# Reshaping a minibinder against a NarL/FixJ response regulator

The target, from a DNA-binding response regulator of the NarL/FixJ family: MDINNSEENAVNLNNKVVTHKKILIVDDHRFIIEGYKNAITRYLPDEFKFDISQGQDCESGYRLITEPNATPFDIAFLDISMPAYEEENIFSGEDLAKLIAQYMPNCKIILLTMFTELLKIKTIIKTINPAGLVIKNDLTFDELIFAFDKVINSKNYYSESVLKMLAQSEADKIEIDQFDKLILFHLSKGTALSDMTKYIPISISAIKQRKVNLKELLNISQESDSELVREAKNKGLLF

The starting minibinder, 73 residues long: MSESEKILMKYLSLFKIFLNMFKQMHRRGFITKEEGEELLKEIYEDAMKKVSPENREKIEKEYEKVLEEVRKA

The site includes the target's aromatic Phe31 and Phe141, along with polar Asn38 and charged Arg30, Arg42 and Asp142. The binder meets it with two helices and the loop between them.

All structures here are predicted, and every change in binding is a model's judgment of them, not a measurement. Each mutant makes one or more swaps in the parent, the best binder so far.

## The first helix

Binder Arg28 lies against target Phe141 and forms a salt bridge with target Asp142. What follows from swapping Arg28 to Tyr?

Result: Predicted affinity is about the same, and the parent stays. Tyrosine touches both residues and hydrogen-bonds to Asp142, which may compensate for the lost salt bridge.

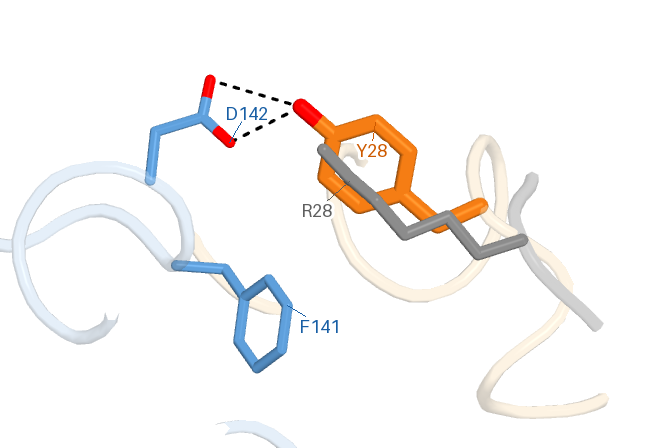
Arg28 to Tyr beside target Phe141 and Asp142, with the old side chain gray, the new one orange and target residues blue. Only one of the repeated predictions is pictured each time, with dashes for its possible hydrogen bonds; the text goes by what most predictions agree on, which may be fewer bonds.

Binder Met25 rests on target Gly35, Asn38 and Phe141. How does Met25 to Gln fare?

Result: The mutant scores above the parent and replaces it. Glutamine still reaches Phe141 and hydrogen-bonds to Asn38, so an amide probably suits this partly polar spot.

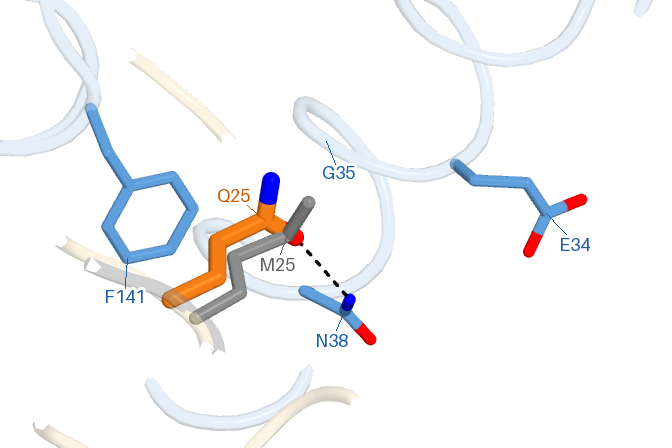
Met25 to Gln among target Gly35, Asn38 and Phe141.

Binder Lys10 only grazes target His29 and Met114. What does reversing its charge, Lys10 to Glu, do?

Result: The model sees little difference, so Lys10 stays. Glutamate brushes Met114, and binder Gln24 loses a hydrogen bond to target Asp142. Charge seems unimportant at this edge.

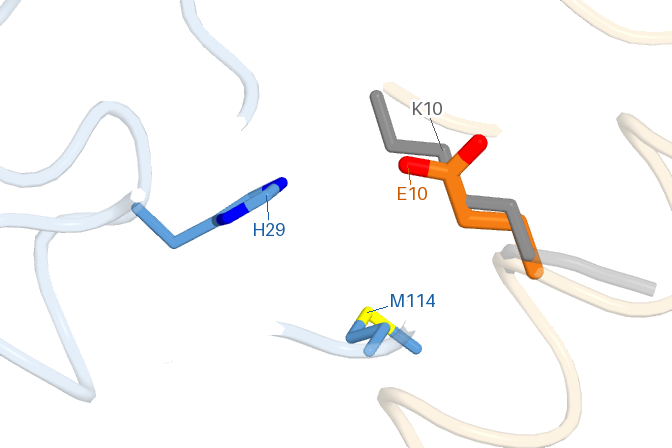
Lys10 to Glu near target His29 and Met114.

Binder Phe18 leans on target Phe31, while Arg28 meets target Phe141 and Asp142. What about Phe18 to Tyr with Arg28 to Ile?

Result: Predicted affinity decreases, and neither swap is kept. Tyrosine still meets Phe31, but isoleucine loses the salt bridge and hardly reaches Phe141. That loss is a plausible cause, though the added hydroxyl at position 18 could also matter.

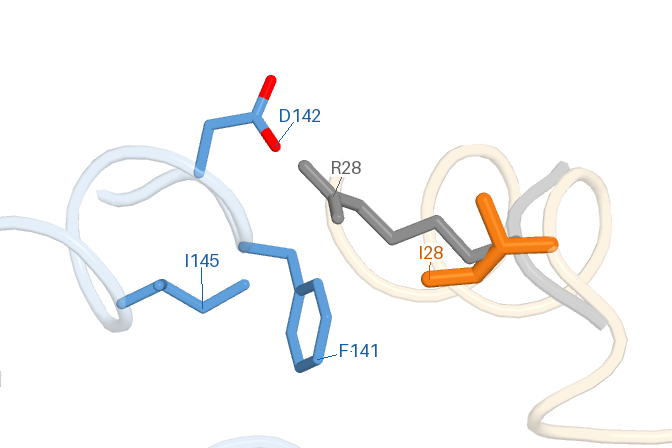
Arg28 to Ile beside target Phe141, Asp142 and Ile145.

Binder Gln24 hydrogen-bonds to target Asp142 and to the target backbone at Phe141 and Asp142; Gln25 bonds to target Asn38. What if Gln24 to Glu accompanies Gln25 to Met?

Result: This mutant is expected to be a weaker binder and is set aside. Glutamate loses those bonds and puts negative charge near Asp142. Methionine gives up the Asn38 bond, undoing the earlier gain, which alone could explain the decline.

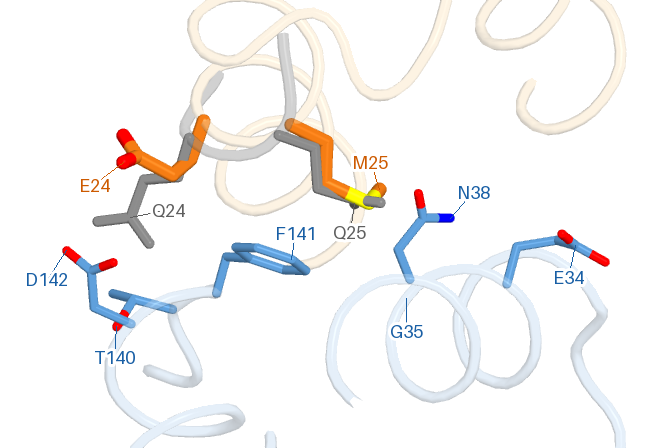
Gln24 to Glu and Gln25 to Met near target Asn38, Phe141 and Asp142.

## Around target Phe31

In the parent, Met21 touches target Gly35 and Thr140, and Ile43, on the second helix, touches target Phe31. How do Met21 to Leu and Ile43 to Leu fare together?

Result: By the model, the mutant is more likely to bind, and it becomes the parent. Leu21 nestles among target Phe31, Leu139, Thr140 and Phe141, Leu43 stays on Phe31, and binder Leu39 gains contact with target Glu34. A snugger hydrophobic fit at position 21 may be responsible, but neither swap is tested alone.

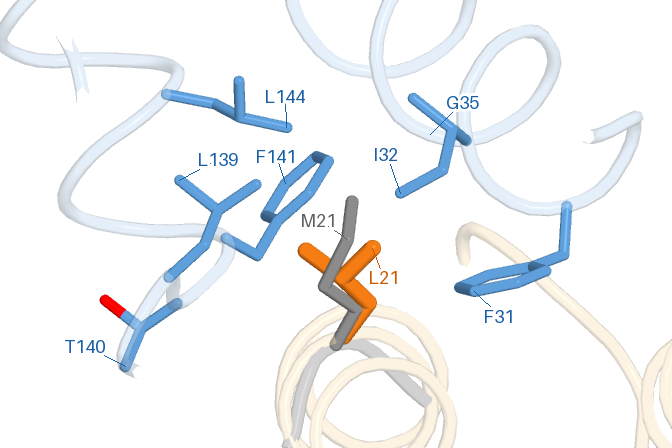
Met21 to Leu among target Phe31, Leu139, Thr140 and Phe141.

Binder Leu14 contacts target His29, Phe31 and Met114. What happens with Leu14 to Gln?

Result: It scores below the parent, which keeps Leu14. Glutamine retains only His29, suggesting that the nonpolar Phe31 and Met114 prefer a hydrocarbon neighbor.

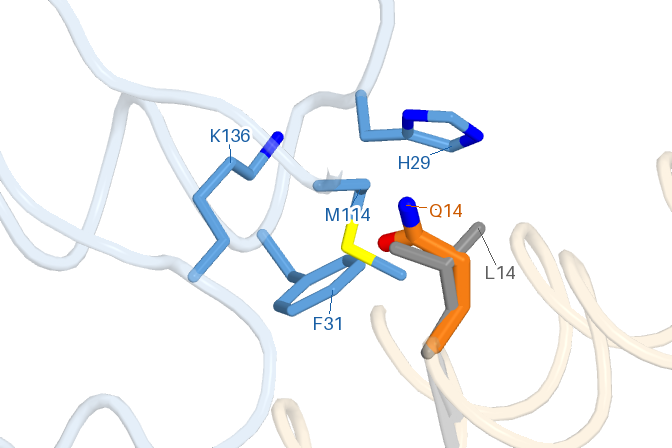
Leu14 to Gln beside target His29, Phe31 and Met114.

## The loop and its flanking helices

Binder Gln25 meets target Asn38 and Phe141, and the binder's loop residue Phe30 covers both, plus target Arg42. What comes of Gln25 to Ser with Phe30 to Gln?

Result: Predicted affinity decreases, so the parent stands. Both new residues hydrogen-bond to Asn38, and Gln30 also to target Thr41, but both leave Phe141. Binder Leu21 and Gln24 lose some contacts too. The added hydrogen bonds apparently do not repay these losses.

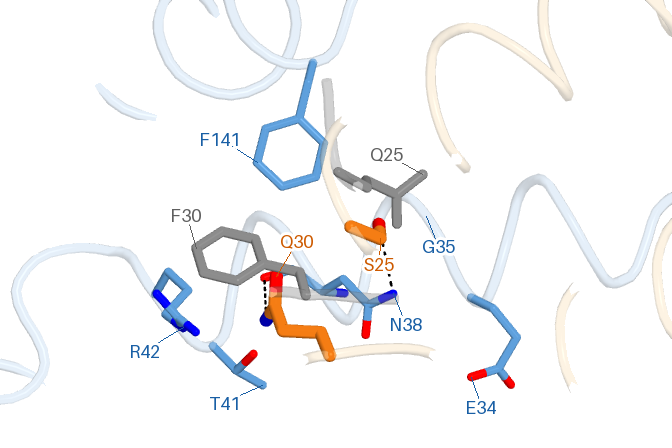
Gln25 to Ser and Phe30 to Gln near target Asn38, Thr41, Arg42 and Phe141.

Binder Leu21 spans target Phe31 and Phe141, while Leu39 sits against target Phe31 and Glu34. How does the model judge Leu21 to Asn with Leu39 to His?

Result: It finds the mutant far less likely to bind, and both leucines stay. Histidine keeps the same partners, but asparagine only skims target Gly35, Thr140 and Phe141. Lost hydrophobic contact at position 21 is the likelier cause, though histidine may contribute.

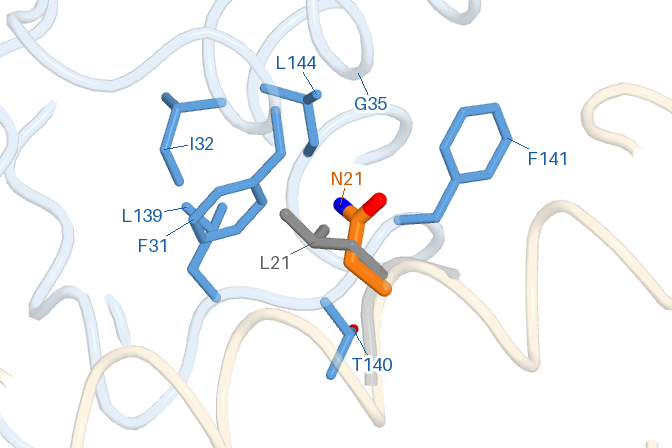
Leu21 to Asn among target Phe31, Gly35, Thr140 and Phe141.

Binder Tyr11 makes glancing contact with target His29. What does Tyr11 to Ile change?

Result: The mutant scores about level with the parent and is not kept. Isoleucine finds no lasting partner, and binder Gln24 no longer rests against target Phe141. Position 11 appears peripheral.

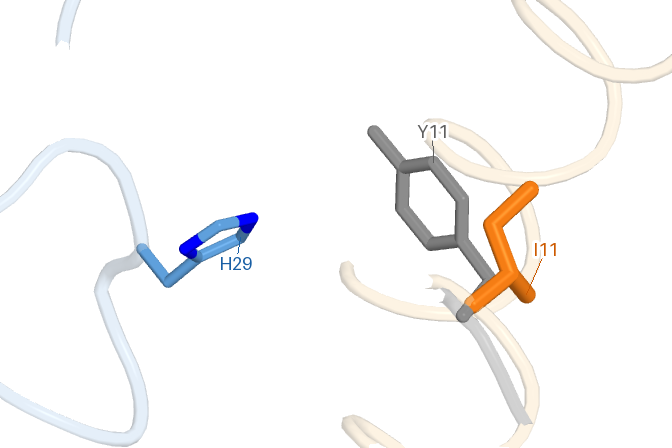
Tyr11 to Ile near target His29.

Binder Leu21 reaches target Phe31 and Leu139 through Phe141, and Gln25 bonds to target Asn38. What if Leu21 to Met and Gln25 to Met restore their starting residues?

Result: A weaker binder is expected, and the parent is unchanged. Met21 touches only target Phe31 and Gly35, while Met25 lacks the Asn38 bond. Either loss could contribute.

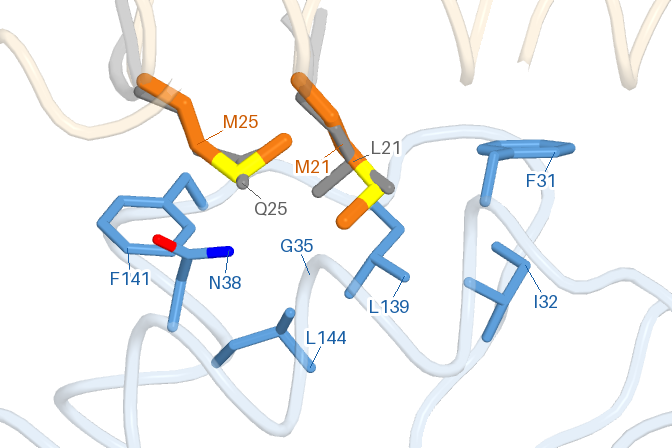
Leu21 to Met and Gln25 to Met among target Phe31, Asn38, Leu139 and Phe141.

Binder Phe18 adjoins target Phe31, and binder Phe30 lies over target Asn38, Arg42 and Phe141. Where do Phe18 to Thr and Phe30 to Gln lead?

Result: Predicted affinity decreases sharply, so both rings stay. Threonine still touches Phe31, but glutamine keeps only Arg42. Binder Gln24 and Leu39 also lose contacts, although Lys10 gains a salt bridge to target Asp28. Reduced nonpolar coverage probably hurts, with each swap's share unknown.

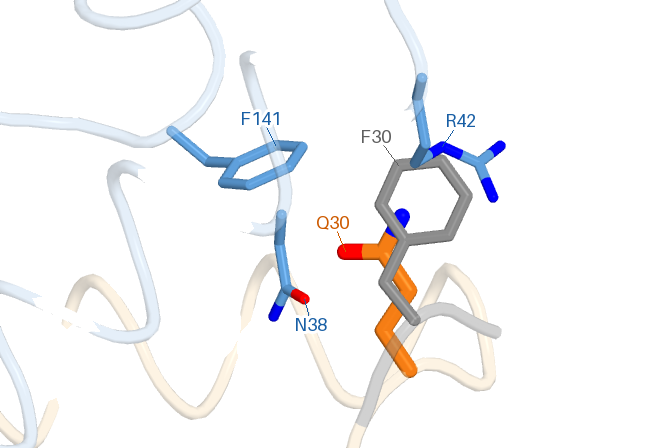
Phe30 to Gln beside target Asn38, Arg42 and Phe141.

## Near target His29 and Asp142

Binder Leu14 still sits against target His29, Phe31 and Met114. What about Leu14 to Thr?

Result: The mutant scores below the parent and is dropped. Threonine reaches only Phe31, and binder Gln24 and Leu39 lose contacts. Like glutamine, it seems to cover this patch less well than leucine.

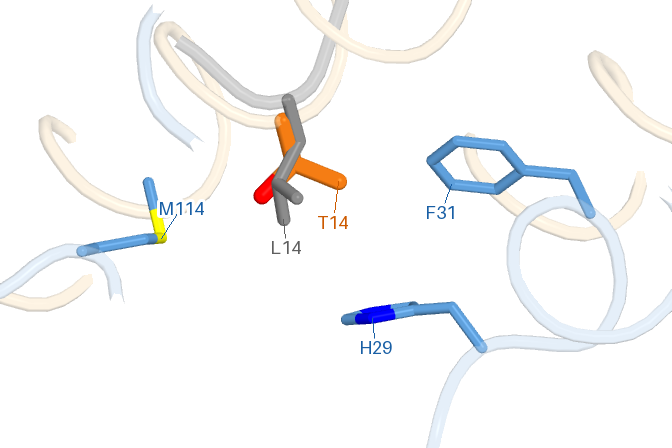
Leu14 to Thr beside target His29, Phe31 and Met114.

Binder Gln24 hydrogen-bonds to target Phe141 and Asp142. What does Gln24 to Glu do alone?

Result: Predicted affinity hardly moves, and Gln24 stays. Glutamate touches both residues but loses the hydrogen bonds and brings like charges together, so the contacts do not explain this tolerance. The outcome points to Gln25 to Met as the likely problem when the two were paired.

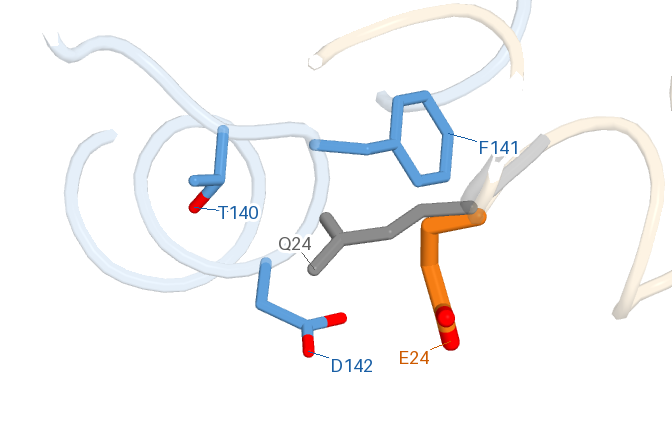
Gln24 to Glu near target Thr140, Phe141 and Asp142.

Binder Tyr11 just brushes target His29. Does removing its hydroxyl, Tyr11 to Phe, make a difference?

Result: By the model, binding is about as likely as before, and the parent stays. Phenylalanine meets His29 just as lightly, again suggesting a minor role for this position.

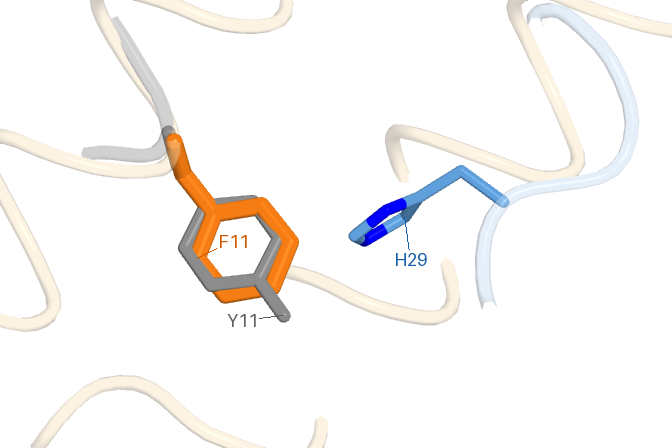
Tyr11 to Phe near target His29.

## The whole interface

The best design carries Met21 to Leu, Met25 to Gln and Ile43 to Leu. It is expected to be a far stronger binder than the start, and its interface is predicted with confidence.

Its sequence: MSESEKILMKYLSLFKIFLNLFKQQHRRGFITKEEGEELLKELYEDAMKKVSPENREKIEKEYEKVLEEVRKA

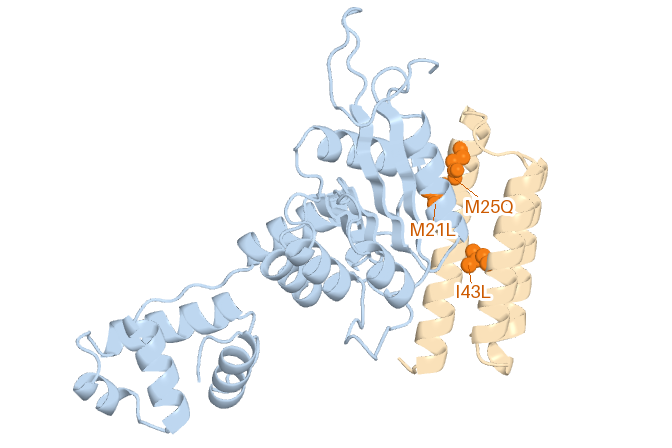
The final complex, with the target pale blue, the binder pale orange and side chains that differ from the start as orange spheres.

The predictions favor hydrophobic cover for the target's two rings: binder Leu14, Phe18, Leu39 and Leu43 around target Phe31, binder Phe30 over target Phe141, and Leu21 bridging them. They also favor glutamine at binder position 25, bonding to target Asn38 while still touching Phe141. Binder Ile17 on Phe31 and the salt bridge from binder Glu42 to target Arg30 persist, but go untested.

The model tolerates tyrosine at binder position 28, glutamate at 24, and the swaps tried at 10 and 11. It disfavors polar residues at 14 and methionine at 25. On the less certain evidence of paired swaps, it also advises against polar side chains at 21 and 30, and against leaving position 28 unable to bond with target Asp142.